Editing a nanobody against a Toprim domain-containing protein

Target, a Toprim domain-containing protein from Bacillota (possibly one domain of it): MGGKVIIVEGKTDAERLKSILAEPVTFVLTHGTPGPRALEAIEALRADEVYVFVDADFSGERIRRAVAEALPEARHLFTRKMYREIATTPLVHLAEVLMRAHFAVDLKAVRRAVEAEAEADPELRQALRRLYVRERRKPR

Starting nanobody: QVQLQESGGGLVQAGGSLRLSCAASGSIADALLLTWYRQAPGKQREWVATMLSIGIKFYASSVEGRFTLSRDNAKNTVYLQMNSLKPEDTAVYYCNLRLDKVHYWGQGTQVTVSS

Predicted starting complex, target first:
């Protein structure tokens, strides 16, 4: 296995990605925009591959810029624009991003995420649509 | 706004085959999940199969090896090939497309498998 590092903003982000990975990955938590000491610590890891996977917002853009300046060979991973935070991005989409970047992904974990999606939301969303617009007919 | 329409249901003898289609009024290429569900009378809706945008497919254990998902992005259509049908497969089959946080449903197509 190569020495892979993923730079993320916080612990929850790392935990979500770790839950679907099937290979060892070192997570580095920035807790905001990394300063010079944090960037030096990342360089000192001497990883074979460094990735940045942070939220799609202003603070995430600051992190990406700081890492790009210090580690120009770092690779940047992105969710679809409609998913702003890794913490709220569906696991099935995080798995797609990681697989496209050639990470080994735990297909049993992905299957569980698919099953959870199948059970959790379709009835609620359908019920909300009925309540909002059209399906509430009350004879009294 | 995407509209879905299922077709291909009908009456078939046990051991037979049917191919269900789900035609979308818009692009399915960026769908996060493309899912088939079924619901038999008096039962809760049952997950049948799901395809991710990258082409990975998962099947419920009750249908694995007998059912096959596919899609044609040029026609914006999802297919469910159902082989070796059993009376237990009798249900209304629903297509679901998840774009981001929104689910779109078809009206369903009846599959009846006679013994």
């Amino acid at each position: 296995m190569g020495g892979k590092v993923i730079i993320v903003e916080g612990k929850t982000d790392a935990e979500r990605l770790k839950s679907i990975l099937a290979e060892p990955v070192t997570f580095v938590l920035t807790h905001g925009t990394p300063g010079p000491r944090a960037l030096e610590a990342i360089e000192a890891l001497r990883a074979d591959e460094v990735y940045v996977f942070v939220d799609a917002d202003f603070s995430g853009e600051r992190i990406r810029r700081a890492v790009a300046e210090a580690l120009p060979e770092a690779r940047h991973l992105f969710t679809r624009k409609m998913y702003r935070e890794i913490a709220t991005t569906p696991l099935v989409h995080l798995a797609e991003v990681l697989m496209r970047a050639h990470f080994a992904v735990d297909l049993k974990a992905v299957r569980r995420a698919v099953e959870a999606e199948a059970e959790a939301d379709p009835e609620l969303r359908q019920a909300l649509r009925r309540l909002y617009v059209r399906e509430r007919r009350k004879p009294r | 706004q995407v509209q879905l329409q299922e077709s291909g249901g009908g009456l078939v003898q046990a051991g037979g085959s049917l191919r269900l289609s789900c035609a979308a009024s818009g692009s399915i290429a960026d769908a996060l999940l493309l899912t088939w569900y079924r619901q038999a009378p008096g039962k809760q809706r049952e997950w049948v199969a799901t395809m991710l945008s990258i082409g990975i497919k998962f099947y419920a254990s009750s249908v694995e090896g007998r059912f096959t998902l596919s899609r044609d992005n040029a026609k914006n259509t999802v297919y469910l090939q159902m082989n070796s049908l059993k009376p237990e497969d009798t249900a209304v089959y629903y297509c679901n497309l998840r774009l981001d946080k929104v689910h779109y449903w078809g009206q369903g197509t009846q599959v009846t498998v006679s013994s």

The site was mostly helical, with a hydrophobic patch (target Val92, Met99, Val110 and Val114) among charged residues and a loop bearing target Arg80, Met82 and Tyr83. The nanobody met it with its binding loops, CDR1 to CDR3, and part of its framework. Numbering is sequential along each chain, rather than by an antibody scheme.

Nothing was measured in a laboratory: both the structures and the effects of edits were computer predictions. In each round a script edited the template, the best nanobody so far.

Round 1. Phe58 to Leu in CDR2 was paired with Lys101 to Arg in CDR3. The phenylalanine had rested on target Val110, Arg111 and Val114, and the lysine had contacted target Tyr83 and Arg125. Predicted affinity fell sharply, and the edits were dropped. No reliable complex emerged, leaving no contacts to explain the loss.

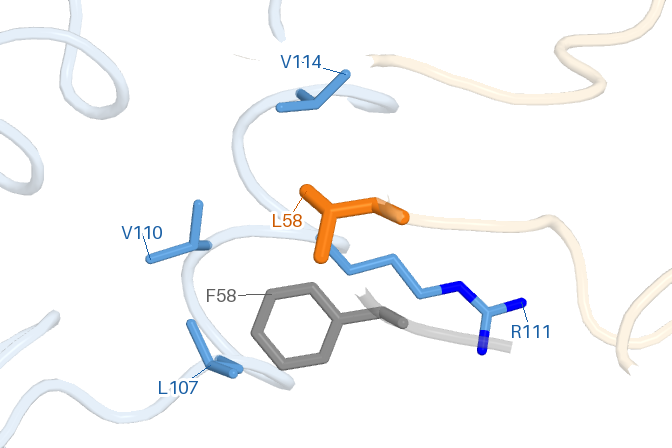
Phe58 to Leu beside target Val110, Arg111 and Val114, with the old side chain gray, the new one orange and target residues blue. Each close-up shows one of several predicted models, with close polar atoms joined by dashes; some don't hold up in repeat predictions, and the text doesn't count them.

Round 2. Leu33 to Pro, at a CDR1 position touching target Val92 and Glu117, accompanied Lys101 to Arg. The variant ranked far lower and was discarded. Pro33 only grazed target Val92, Arg101 only grazed target Glu123, and binder Asp30 and Leu32 lost contacts. Proline may have distorted CDR1, although the arginine could also have contributed.

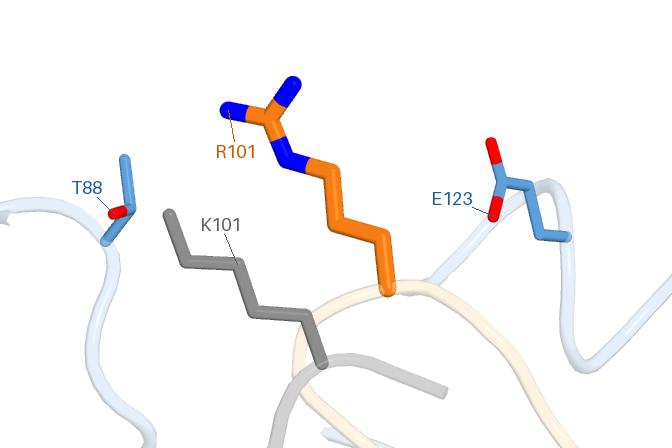
Lys101 to Arg near target Thr88 and Glu123, with the old binder laid onto the new pose.

Round 3. Leu52 to Ile came with Lys101 to Pro. The leucine had brushed target Val92, Val110 and Val114; the lysine had lain against target Tyr83, its backbone hydrogen-bonded to target Arg125. This design ranked higher and became the template. Ile52 settled against target Val92, and Pro101 against target Met82. Isoleucine's branching may have fitted the patch better, or proline may have stiffened CDR3 usefully.

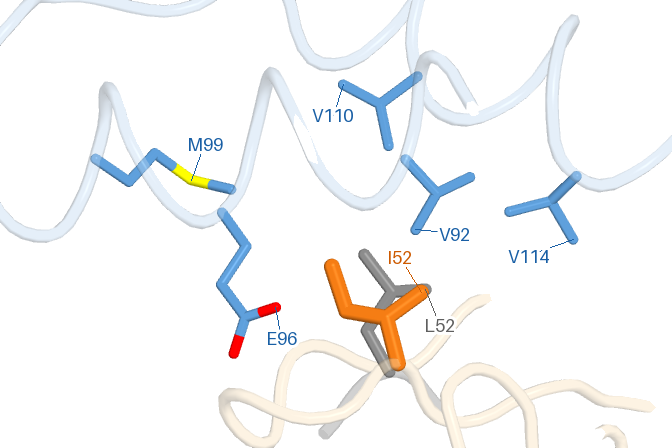
Leu52 to Ile among target Val92, Glu96, Met99, Val110 and Val114.

Round 4. Phe58 to Glu replaced the ring on target Val110, Arg111 and Val114, while His103 to Tyr replaced a residue lightly touching target Glu117, Arg125 and Arg129. The pair scored far below the template and was dropped. Its placement was uncertain, but burying a carboxylate against valines would plausibly be costly, even beside an arginine.

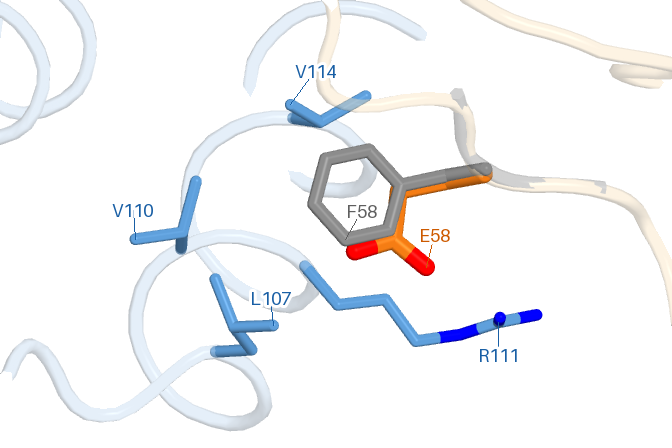
Phe58 to Glu, overlaid on the earlier pose beside target Val110, Arg111 and Val114.

Round 5. Ile56 to Thr altered a contact with target Met99, and His103 to Asp altered the loose contact near target Arg125. Predicted affinity rose, and both edits entered the template. Asp103 formed a salt bridge with target Arg125. Thr56 only skimmed target Met99 and Leu107, while binder Ile52 and Ser53 gained contacts with target Glu96. Charge pairing was a likely contributor, though neither edit was tested alone.

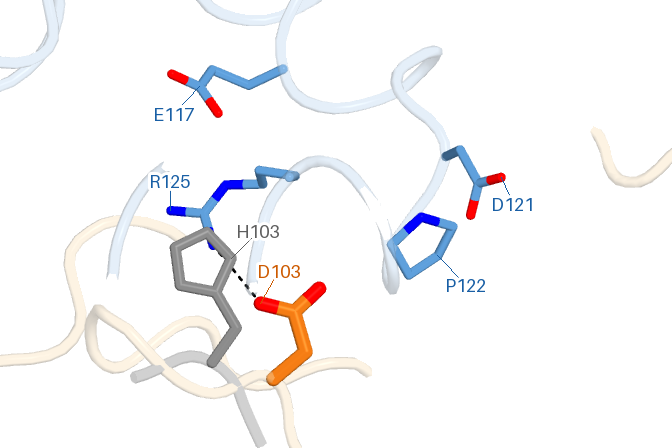
His103 to Asp near target Glu117, Asp121, Pro122 and Arg125.

Round 6. Arg98 to Gln and Asp103 to Phe replaced the salt-bridge partners of target Glu117 and Arg125, respectively. Together they were predicted to impair binding severely, so the template stood. The nanobody could not be placed with confidence, perhaps because neutral side chains left this charged surface unmatched.

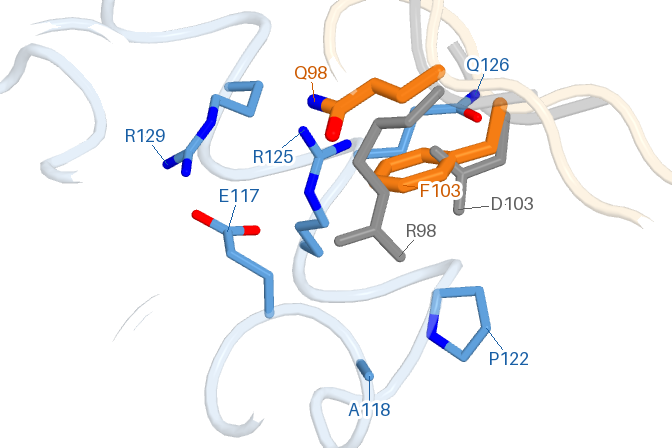
Arg98 to Gln and Asp103 to Phe, overlaid on the earlier pose near target Glu117, Arg125 and Arg129.

Round 7. Ser53 to Tyr was combined with Phe58 to Gln. The serine had hydrogen-bonded to target Arg80, Arg100 and, through its backbone, Glu96; the phenylalanine had covered target Val110, Arg111 and Val114. The design ranked far lower and was set aside. With no dependable structure, crowding at position 53 and lost hydrophobic contact at 58 remained conjectures.

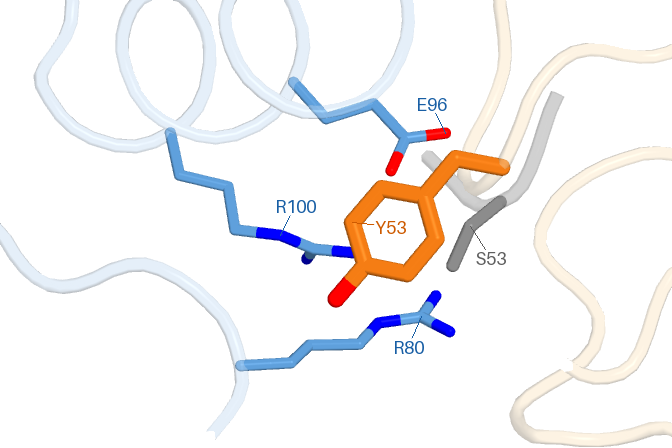
Ser53 to Tyr, overlaid on the earlier pose beside target Arg80, Glu96 and Arg100.

Round 8. The edits were Arg98 to Gly and Asp100 to Glu. The arginine had engaged target Glu117 and Arg125, while the aspartate had hydrogen-bonded to target Tyr83 and paired with target Arg125 and Arg129. Predicted affinity fell steeply, and neither edit was kept. Gly98 made no lasting contact, and Glu100 scarcely reached target Met82. Keeping the negative charge had not preserved the salt bridges, possibly because glycine loosened the loop.

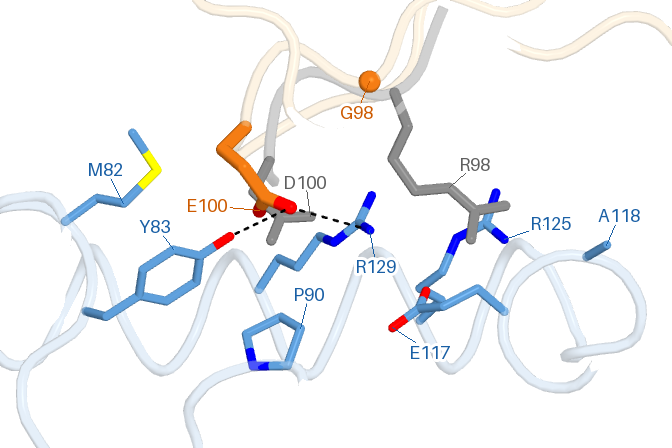
Arg98 to Gly and Asp100 to Glu near target Met82, Tyr83, Glu117, Arg125 and Arg129.

Round 9. Asp30 to Asn and Ala31 to Ser changed CDR1 beside target Arg80, which had bonded to the aspartate's backbone and lightly met the alanine. The variant scored about level with the template, which was retained. Both contacts persisted, consistent with a backbone hydrogen bond depending little on the side chain.

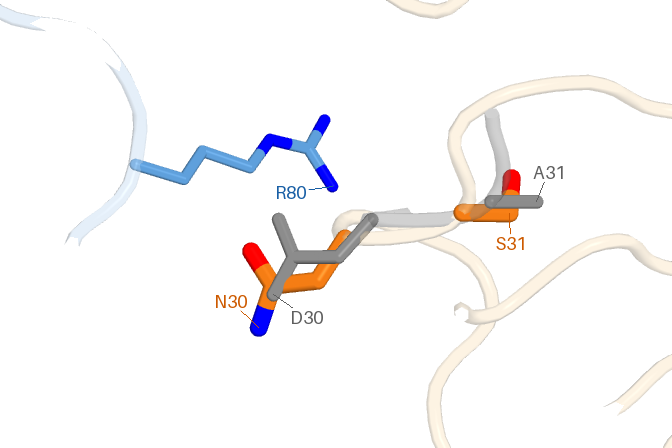
Asp30 to Asn and Ala31 to Ser beside target Arg80.

Round 10. Leu32 to Met was joined by Pro101 to Tyr. The leucine had lain against target Pro90, Val92 and His93, and the proline, in this template, against target Arg129 and Arg130. The design ranked lower and was dropped. Met32 lacked the contact with target His93, while Tyr101 reached target Met82, Tyr83 and Arg129. Hydrogen bonds from binder Arg98 and Asp100 were lost or rearranged, suggesting a less favorable CDR3 fit.

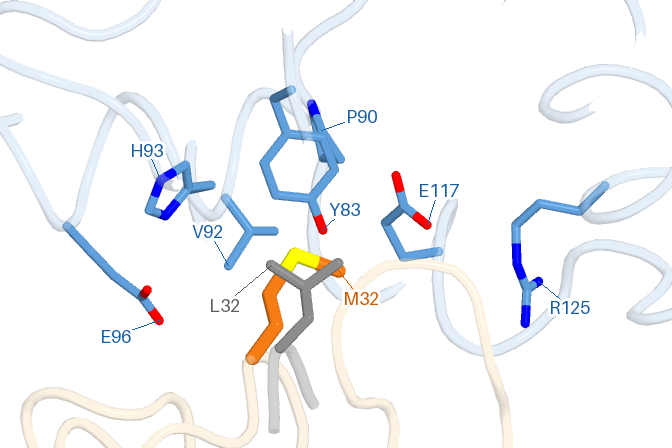
Leu32 to Met near target Pro90, Val92 and His93.

Round 11. Ile52 to Asn changed the residue against target Val92 and Glu96, and Pro101 to Thr the one against target Arg129 and Arg130. A large fall in predicted affinity left the template in place. No trustworthy pose was found; a polar amide may have suited the hydrophobic patch poorly, but the threonine's share was unknown.

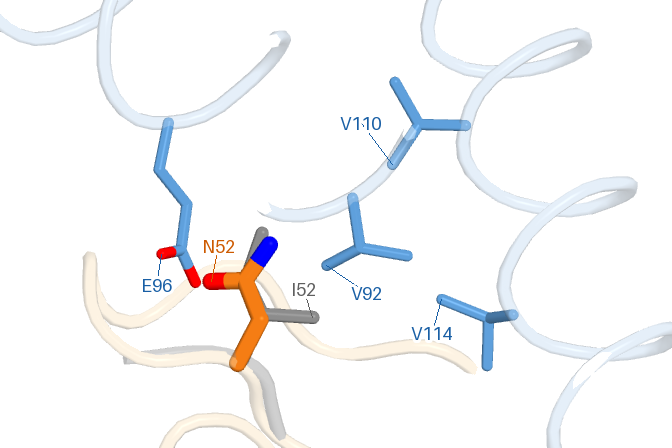
Ile52 to Asn, overlaid on the earlier pose among target Val92, Glu96, Val110 and Val114.

Round 12. Asp100 to Gly and Pro101 to Lys replaced residues that together had contacted target Tyr83, Arg125, Arg129 and Arg130. Predicted affinity was essentially unchanged, and the template was kept. Gly100 made only glancing contacts, and Lys101 lay on target Gln126, near the like charge of target Arg130. The aspartate's salt bridges thus appeared dispensable, perhaps offset by gains such as a bridge from binder Asp30 to target Arg80.

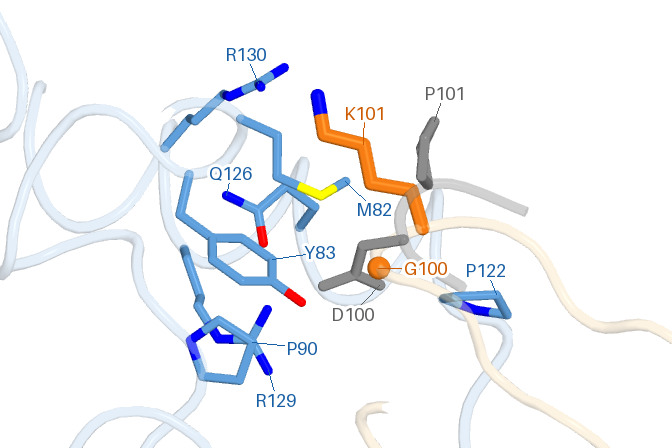
Asp100 to Gly and Pro101 to Lys near target Tyr83, Gln126, Arg129 and Arg130.

Round 13. Ser53 to Tyr returned with Phe58 to Trp, enlarging the residues that had faced target Arg80, Glu96 and Arg100, and target Val110, Arg111 and Val114, respectively. The variant scored far below the template and was discarded. Its binding position was unresolved. Either larger ring might have been too bulky for its site.

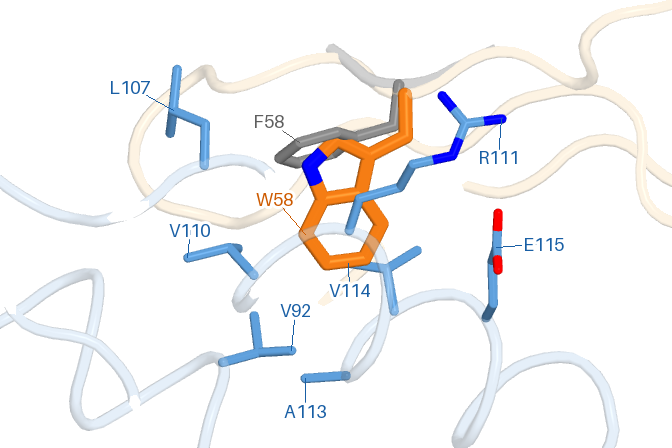
Phe58 to Trp, overlaid on the earlier pose near target Val110, Arg111 and Val114.

Round 14. Leu32 to Phe altered the contact with target Pro90, Val92 and His93, and Pro101 to Leu that with target Arg129 and Arg130. The pair was predicted to impair binding greatly and was dropped. Phe32 traded target Pro90 for Glu96, Leu101 lay on target Met82 and Tyr83, and binder Asp100 lost its hold on that tyrosine. The larger side chains may have displaced their neighbors.

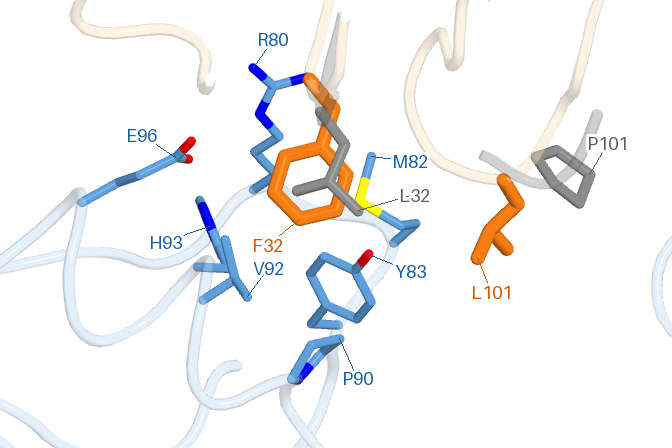
Leu32 to Phe and Pro101 to Leu near target Met82, Tyr83, Pro90, Val92 and His93.

Round 15. Arg98 to Tyr and Asp100 to Met replaced the charges paired with target Glu117 and with target Arg125 and Arg129. The design ranked lower, so the template stayed. Tyr98 leaned on target Arg125, and Met100 on target Tyr83, Pro90 and Arg129. This packing apparently did not repay the lost polar bonds; given round 12, those to target Glu117 probably mattered more.

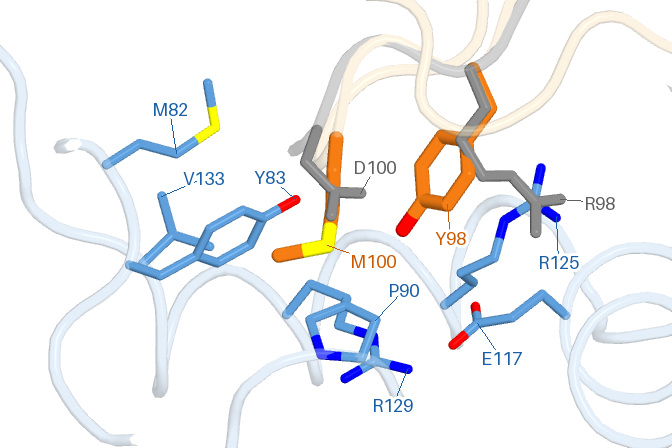
Arg98 to Tyr and Asp100 to Met near target Tyr83, Pro90, Glu117, Arg125 and Arg129.

Round 16. Ile52 to Phe and Ser53 to Thr changed neighbors that had contacted target Val92 and Glu96 and hydrogen-bonded to target Arg80 and Arg100. Predicted affinity fell a long way, and the edits were rejected. No convincing complex was obtained, so a shortage of room beneath CDR2 was only a possible explanation.

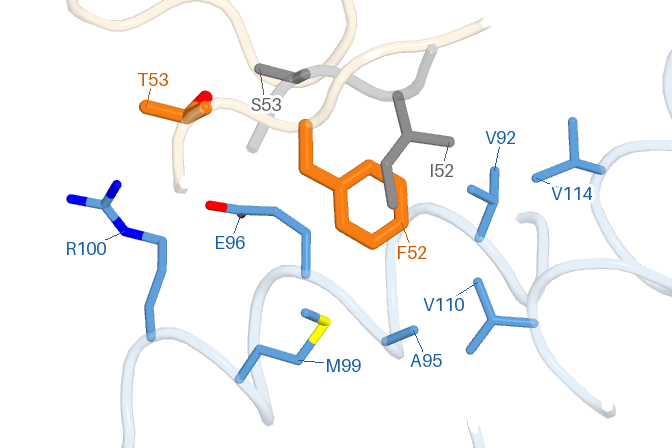
Ile52 to Phe and Ser53 to Thr, overlaid on the earlier pose near target Val92, Glu96 and Arg100.

The best design was the template from round 5, carrying Leu52 to Ile, Ile56 to Thr, Lys101 to Pro and His103 to Asp. It ranked higher than the starting nanobody, and its interface was predicted with confidence.

Final nanobody: QVQLQESGGGLVQAGGSLRLSCAASGSIADALLLTWYRQAPGKQREWVATMISIGTKFYASSVEGRFTLSRDNAKNTVYLQMNSLKPEDTAVYYCNLRLDPVDYWGQGTQVTVSS

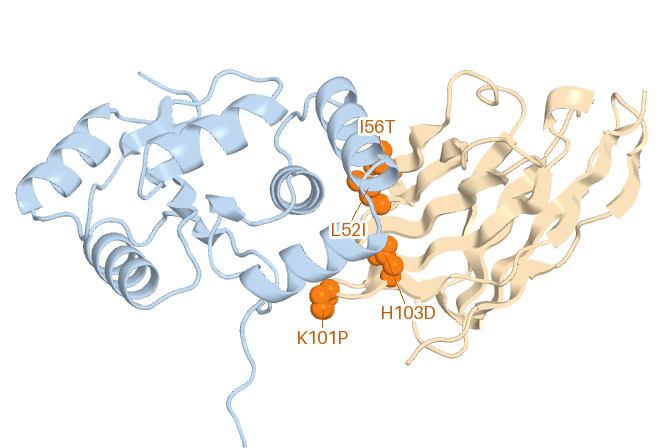
The final complex, with the target pale blue, the binder pale orange and side chains that differ from the start as orange spheres.

Because edits came in pairs, the preferences of single positions remained inferences. In CDR2, the predictions favored a close fit to the hydrophobic patch and its rim: phenylalanine at 58 over target Val110, Arg111 and Val114, a medium aliphatic residue at 52 against target Val92, and a small hydrogen-bonding serine at 53. In CDR1 they favored leucines at 32 and 33, also against target Val92. Binder Tyr37, Trp47 and Ile54 added contacts but were never varied.

In CDR3, the predictions favored complementary charges, with Arg98 facing target Glu117 and Asp103 facing target Arg125, alongside proline at 101. Binder positions 30, 31 and 56 tolerated change, as did 100 and 101 when glycine and lysine were introduced together. The choices to avoid, all found in designs of lower predicted affinity, were replacing Phe58 or Arg98, enlarging Leu32 or Ser53, and placing proline at 33, a polar or aromatic residue at 52, arginine at 101, or tyrosine or phenylalanine at 103.